Researcher: What is the target?

Modeller: It is a bacterial enzyme, [ribosomal protein uS5]-alanine N-acetyltransferase. The site combines a strand near its N-terminus, a helix with the loop that follows it, and part of the C-terminal tail.

Researcher: Here is the target sequence: MSEPLVLQTARCTLRQPTRDDAGAVAAFYVRNRDFHAPFEPRRPESYYEETYWQGQLEVNNREFVEGRSCRFFLFEKQCAKVIGTANFTGIMRLAMQACYLGYSLDQDYQGRGLMSEALKTMIDYAFSPTGMNLHRIMANHLPDNRRSETLLKKLGFEVEGYAREYLMIDGRWRDHVLTALTNRNWQPAQVD

And here is the starting design, an 81-residue minibinder: ESTVEMTLSKKRFERMMERVVNTGIISEEEKEDILEEAEKLLGDDSDDDDDELRIKLSDKIKMIVRKKPKDGRYRVKTYFR

The two are predicted to dock like this:
């Protein structure tokens, strides 16, 4: 199937779950449903069921193999508990060499710097020629999402704009602050 | 501290090294030397799972390559500084 890809930080393992992880993935979304709801699109009830994830994780793996996305879940070390997500989506090549970044963290794991550690490692992977060799990562956040604003600034993302009614979040069209991080060391890769 | 670990077939590792050359971090000659040394890890006279190849791609990027035991693939661990 796909070749294994694992990112390790001091405190977390980032990997792409398989069908066998569907229970842990569903449990993550169940535990965090109310906490994340103000910051996310509304989801169908099936999103909180293990059987949905048994299928969706296979779709995610196909998208990864096809080079369209790279969706990590954060696992505690020493166990299979899912404590967050961190995803590259909308991977674009040719003149763009860019992707979008999205992430979420379990409500009980906030304030410990875990997502900062994870995203630093993901950025290293995204920008390295041994990884994705991308030039740019875009990350957009709600104007009142202070946690994301602070985290993205800390990681070096810079504001590039403001998008009115960018996404339907929690039942309403919401504005977003548009940010990006560029790879100053990017070099073109040539096909033989 | 942070690392990226991949399990790669020989073909996939070669493609990775081609990307590294194409971005200018190493020369074609350095790539060929790395590929030759990595292939020795997969050779018939090596059953030692502890053999490794340490590669400095740049001041900020280092790799350790080992064979995956009884698999014929590489375990590639990349460190970023």

How do they meet?

Modeller: All structures and outcomes here come from prediction, and none from laboratory measurement. The binder's first strand pairs with the target's through backbone hydrogen bonds to P4, V6 and Q8. Its first helix lies across target P129 and T130, while binder F80 rests against target D124 and S128.

Researcher: What happens with T7W/F80S in the binder?

Modeller: This step is predicted to be harmful. On the first strand, W7 keeps threonine's contact and backbone bond with target P4. On the fourth, S80 only grazes target D124 and no longer reaches S128, and binder I25 also leaves target P129. Losing the aromatic ring is a plausible cause, though tryptophan may contribute.

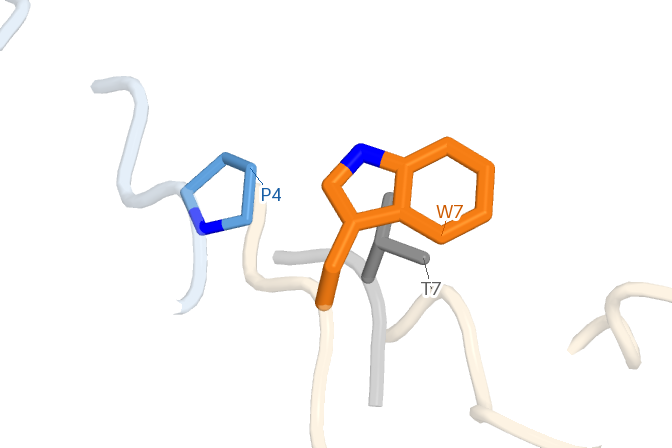
T7W beside target P4, with the old side chain gray, the new one orange and target residues blue, as in all close-ups. Each close-up shows one of several predicted models, with close polar atoms joined by dashes; the text counts only contacts that most of the models share.

Researcher: And E1L/T7V?

Modeller: That pair is also predicted to be harmful. Binder position 1 makes no lasting target contact either way. The binder shifts, with V7 bonding to the backbone of target V6 instead of P4. Binder T3 loses its bond to target Q8, and binder V4 leaves target L7. The strand pairing seems to have slipped, though neither change can be singled out.

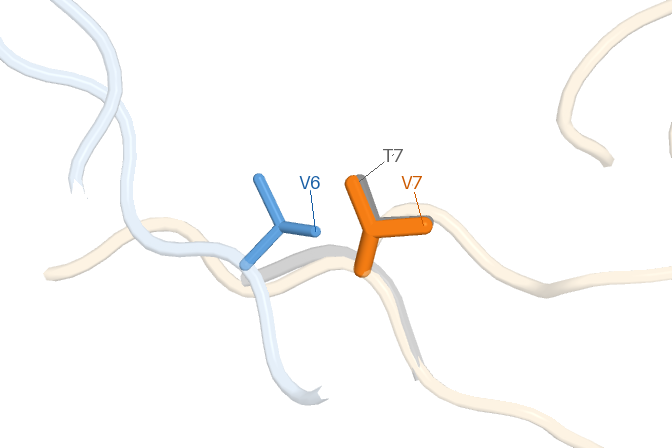
T7V with target V6, the old binder laid onto the new pose.

Researcher: What about L8N/I25V?

Modeller: The prediction is harmful, so the starting design remains the running best. Binder L8, on the first strand, gives up a faint touch on target E3. Binder I25, in the loop after the first helix, loses target P129 when shortened. Asparagine also tends to suit strands poorly, which could matter to the fold.

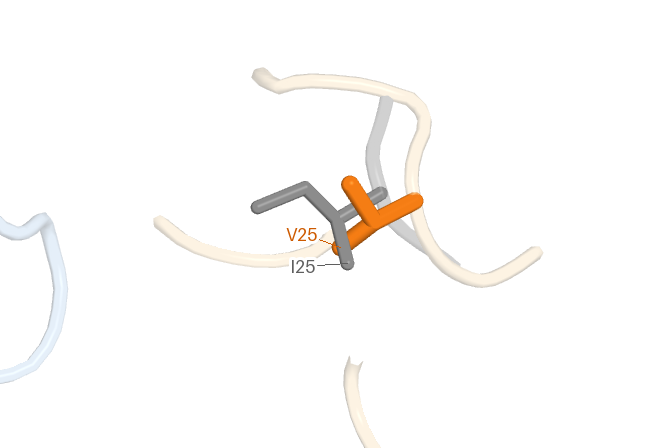
I25V, with the old binder laid onto the new pose and no target residue near enough to draw.

Researcher: How does S2N/V4M fare?

Modeller: It is predicted to be harmful, and the binder can no longer be placed reliably. Beforehand, binder S2 hydrogen-bonds to target T121, and binder V4 nestles against target L7 and Y125. Both replacements are larger, so either might crowd the paired strands.

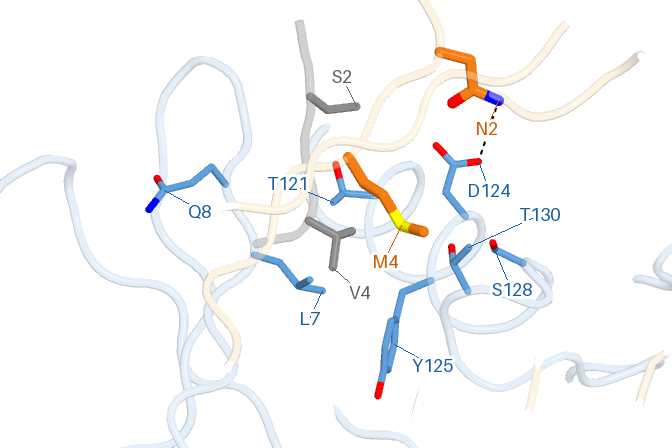
S2N and V4M among target L7, Q8, T121, D124, Y125, S128 and T130.

Researcher: What does E5Q/F80N do?

Modeller: Together they are predicted to be harmful. Binder Q5 keeps the backbone bond to target V6, but N80 only skims target D124 and S128, and binder M6 loses target L5. A small polar side chain at 80 again seems a poor substitute for the ring, although again it comes with another change.

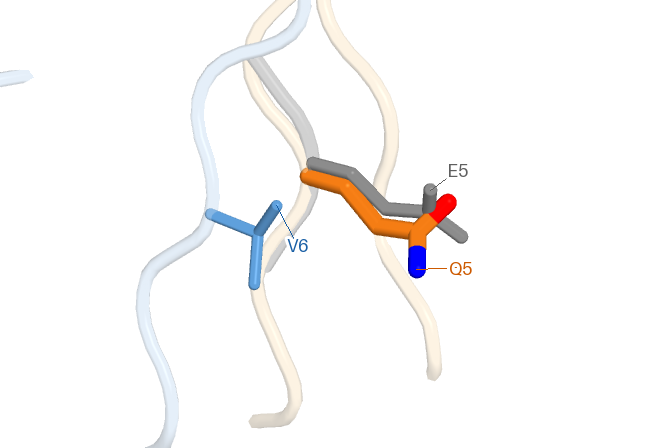
E5Q beside target V6.

Researcher: And M6Q/D47P?

Modeller: This step is predicted to be helpful and becomes the running best. Binder Q6 still lies against target L5, and its amide adds a hydrogen bond to the backbone of target T130, which methionine cannot donate. Binder E18 and R19 gain contacts with the target's tail. P47 sits in a binder loop away from the target and might stiffen it, so the credit cannot be divided.

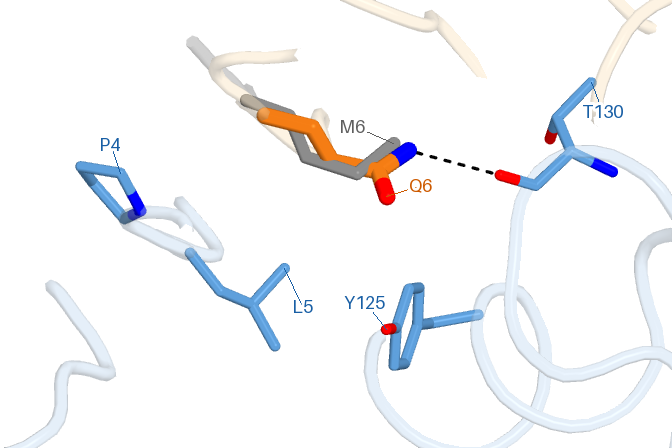
M6Q among target P4, L5, Y125 and T130.

Researcher: With those kept, what about S2G/E5T?

Modeller: Also predicted to be helpful, this pair joins the running best. Binder G2 only brushes target Q8 and T121, where serine sat against T121. Binder T5 keeps the backbone bond to target V6, and binder E18 loses target V191. The contacts do not explain the gain. Threonine's preference for strands may help, or glycine may ease a tight fit.

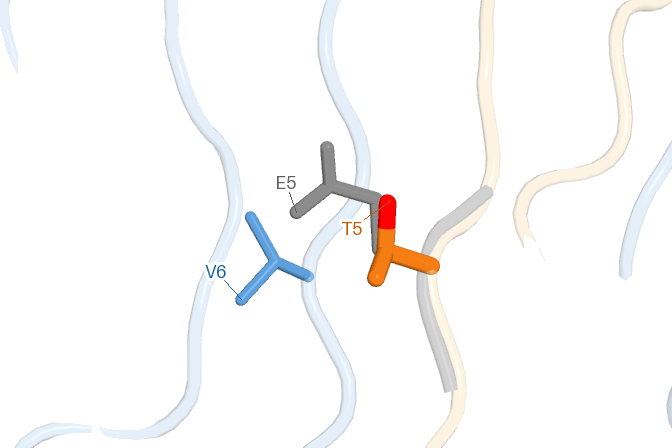
E5T beside target V6.

Researcher: What comes of G2L/I25F?

Modeller: The step is predicted to be very harmful, leaving no dependable placement. In the running best, binder G2 lightly touches target Q8 and T121, and binder I25 lightly touches target P129. Either spot may lack room for a bulky replacement.

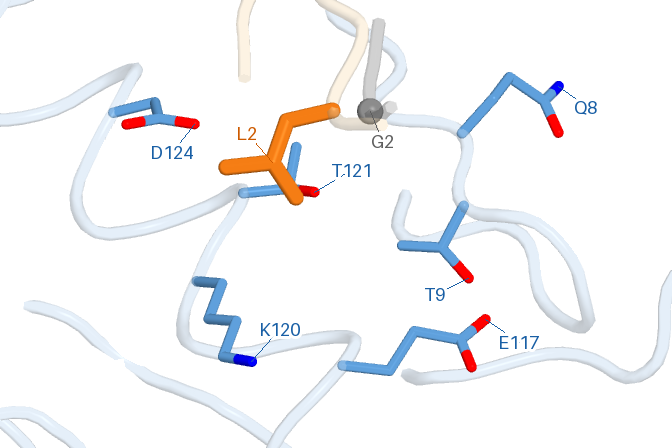
G2L near target Q8, T9, E117, K120, T121 and D124, with the variant laid onto the earlier design's pose.

Researcher: And T3Y alone?

Modeller: It is predicted to be harmless, with no real gain, so T3 stays. Binder Y3 keeps the backbone bond to target Q8 and adds side-chain contact there. Binder E18 and N22 gain contacts with the target's tail, while binder R19 loses some with target P129 and N133. This strand position apparently has room for a ring without needing one.

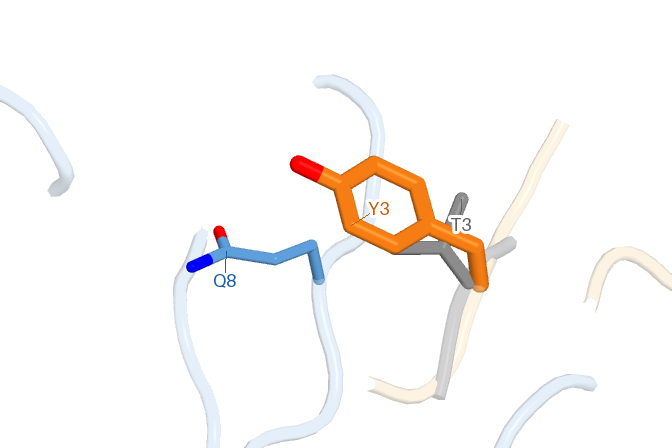
T3Y beside target Q8.

Researcher: How about R12Q/I25V?

Modeller: The predicted effect is neutral, and neither is kept. Binder position 12, on the first helix, loses its salt bridge to target E3, and V25 loses a faint touch on target P129. Binder T7 moves from target P4 to E3. Valine being tolerated here casts suspicion on L8N in the earlier pair, though the background differs.

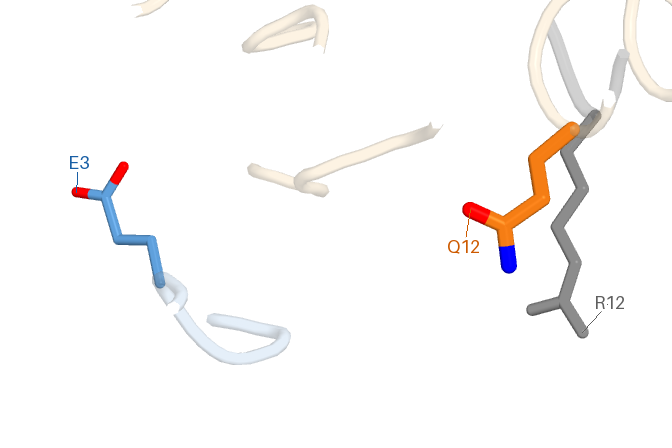
R12Q near target E3.

Researcher: What if the charge is reversed, with R12E?

Modeller: Even that is predicted to be harmless, and the running best stands. Binder E12 has no stable target contact in place of the salt bridge to target E3. Charge pairs exposed to water often contribute little, which would fit both substitutions.

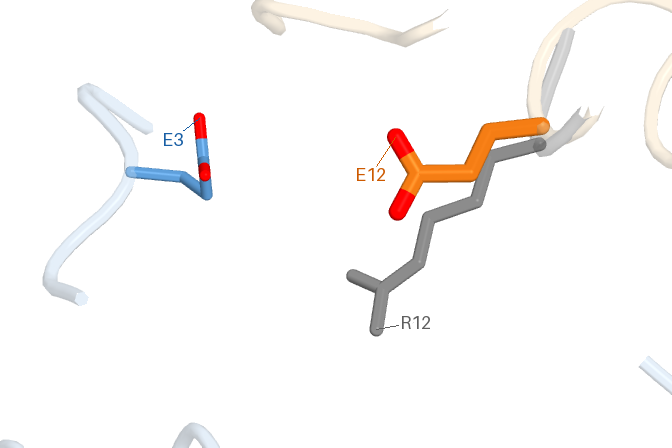
R12E near target E3.

Researcher: And Q6E?

Modeller: It is predicted to be harmless but no better, so Q6 stays. Binder E6 still meets target L5 but loses the bond to the backbone of T130, as expected of a carboxylate with no hydrogen to donate. Binder T7 and R19 lose contacts, while binder N22 and A189 of the target gain a hydrogen bond. The T130 bond thus looks dispensable, and may not account for the gain with M6Q/D47P.

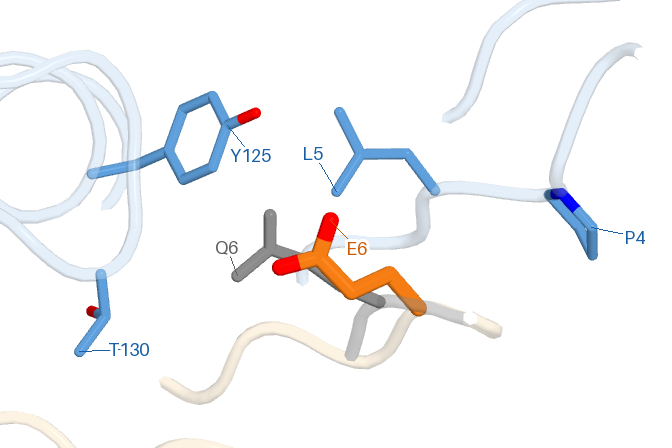
Q6E among target P4, L5, Y125 and T130.

Researcher: What is the outcome of V4K/F80Y?

Modeller: It is predicted to be severely harmful, with no trustworthy binding arrangement. Lysine brings a long, charged chain to where binder V4 meets target L7 and Y125, a hydrophobic setting likely to resist it. Tyrosine adds a hydroxyl where binder F80 meets target D124 and S128. Lysine is the likelier cause, but it is not isolated.

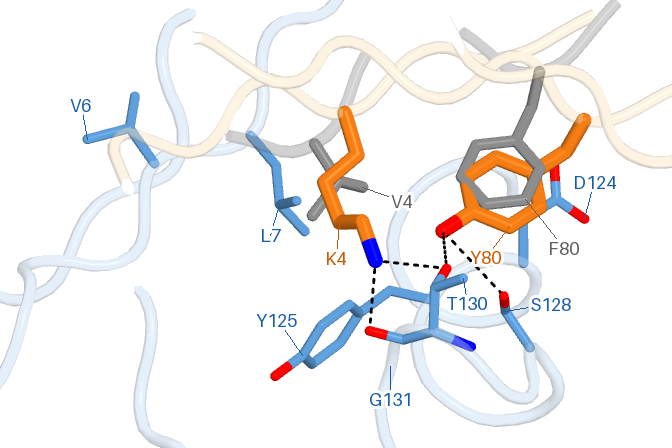
V4K and F80Y among target V6, L7, D124, Y125, S128, T130 and G131.

Researcher: And L8M?

Modeller: This change is predicted to be harmless, and is not carried forward. Binder M8 loses leucine's slight contact with target E3. Binder T7 lets go of target P4, while binder I25 settles against target P129. Methionine stays hydrophobic, unlike asparagine, so position 8 may matter mainly to the binder's own fold.

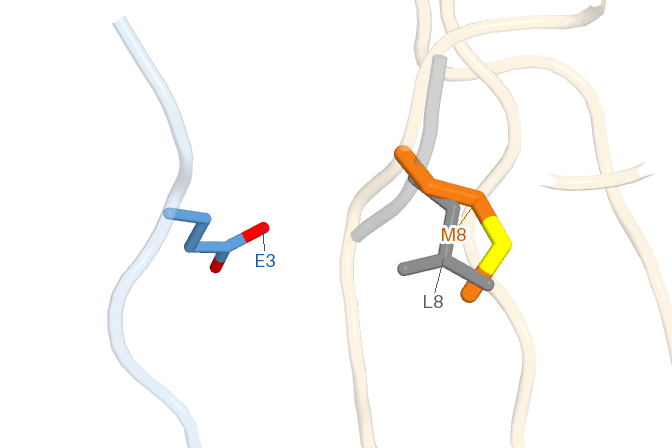
L8M near target E3.

Researcher: What does T23A do?

Modeller: It is predicted to be helpful, and enters the running best. Near the end of the binder's first helix, T23 contacts target P129 and Q187. Alanine keeps only P129, and binder I25 now rests against that proline too. Alanine favors helices more than threonine does, and its smaller size may let this end sit more snugly.

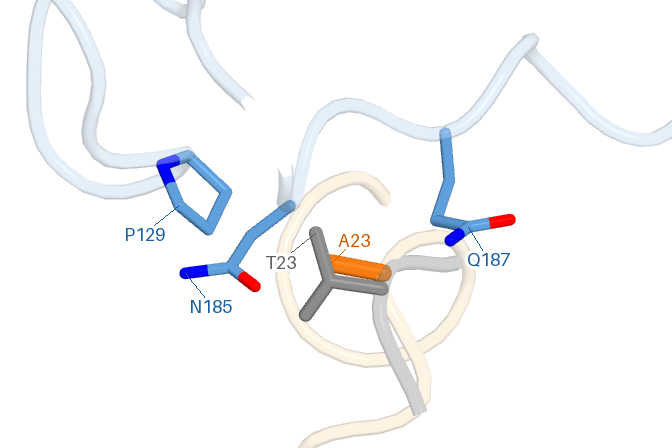
T23A among target P129, N185 and Q187.

Researcher: And N22A, next door?

Modeller: The prediction is harmless, with no advantage, so N22 stays. Both side chains only graze target Q187, P188 and A189, with alanine also brushing Q190. Such a loose association with the tail probably places few demands on this helix position.

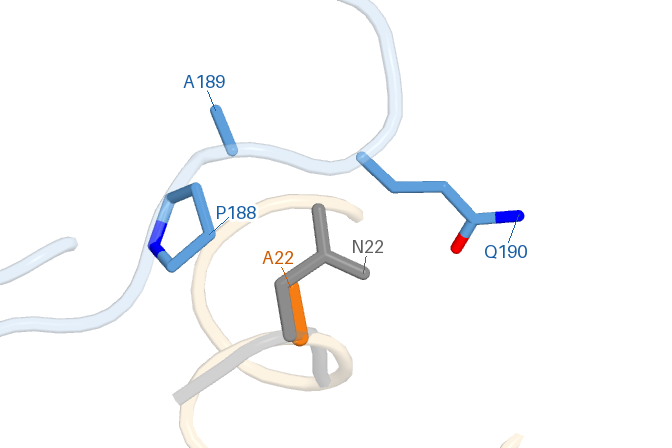
N22A near target P188, A189 and Q190.

Researcher: How does K10R/E18R turn out?

Modeller: It is predicted to be harmless and leaves the running best unchanged. Both lie on the binder's first helix. Position 10 stays clear of the target, and R18 gains just a light touch on target A189, so their charges seem to matter little.

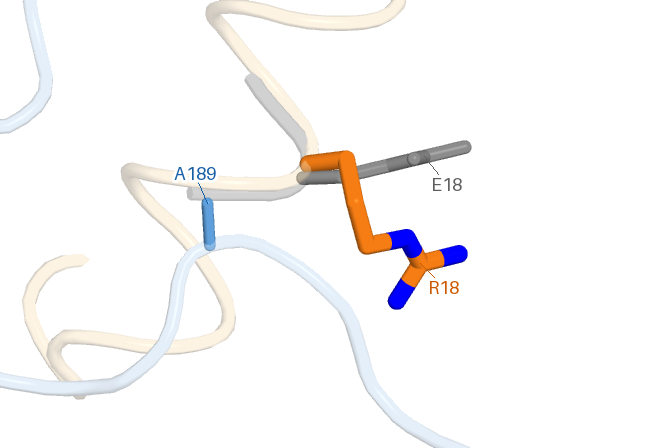
E18R near target A189.

Researcher: Which design comes out best overall?

Modeller: The one carrying S2G/E5T/M6Q/T23A/D47P, which is predicted to be far better than the start, with a confidently modelled interface.

Its sequence is: EGTVTQTLSKKRFERMMERVVNAGIISEEEKEDILEEAEKLLGDDSPDDDDELRIKLSDKIKMIVRKKPKDGRYRVKTYFR

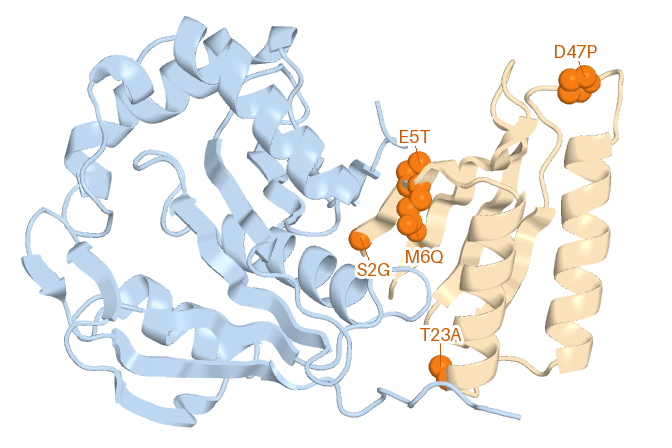
The whole final complex, with the target pale blue, the binder pale orange and side chains that differ from the start shown as orange spheres.

Researcher: So what does this target want from a binder?

Modeller: The predictions favor a strand paired with the target's, with backbone bonds from binder T3 to target Q8 and binder T5 to target V6. They favor compact, hydrophobic valine at binder position 4 against target L7 and Y125, and phenylalanine at 80 against target D124 and S128. Binder M16, R19, V20, A23, I25 and M63 cover target P129 and T130 with largely nonpolar contact, and R19 also bonds to the backbone of P129. The clearest single preference is alanine over threonine at 23.

Glutamine or glutamate serves at binder position 6, and positions 3, 12 and 22 tolerate the alternatives tried. The predictions argue against enlarging position 2, placing long or charged side chains at 4, adding bulk at 25, using small polar residues at 80, or shifting the strand pairing. Each of those cautions rests on paired changes, so the blame on any one position remains an inference.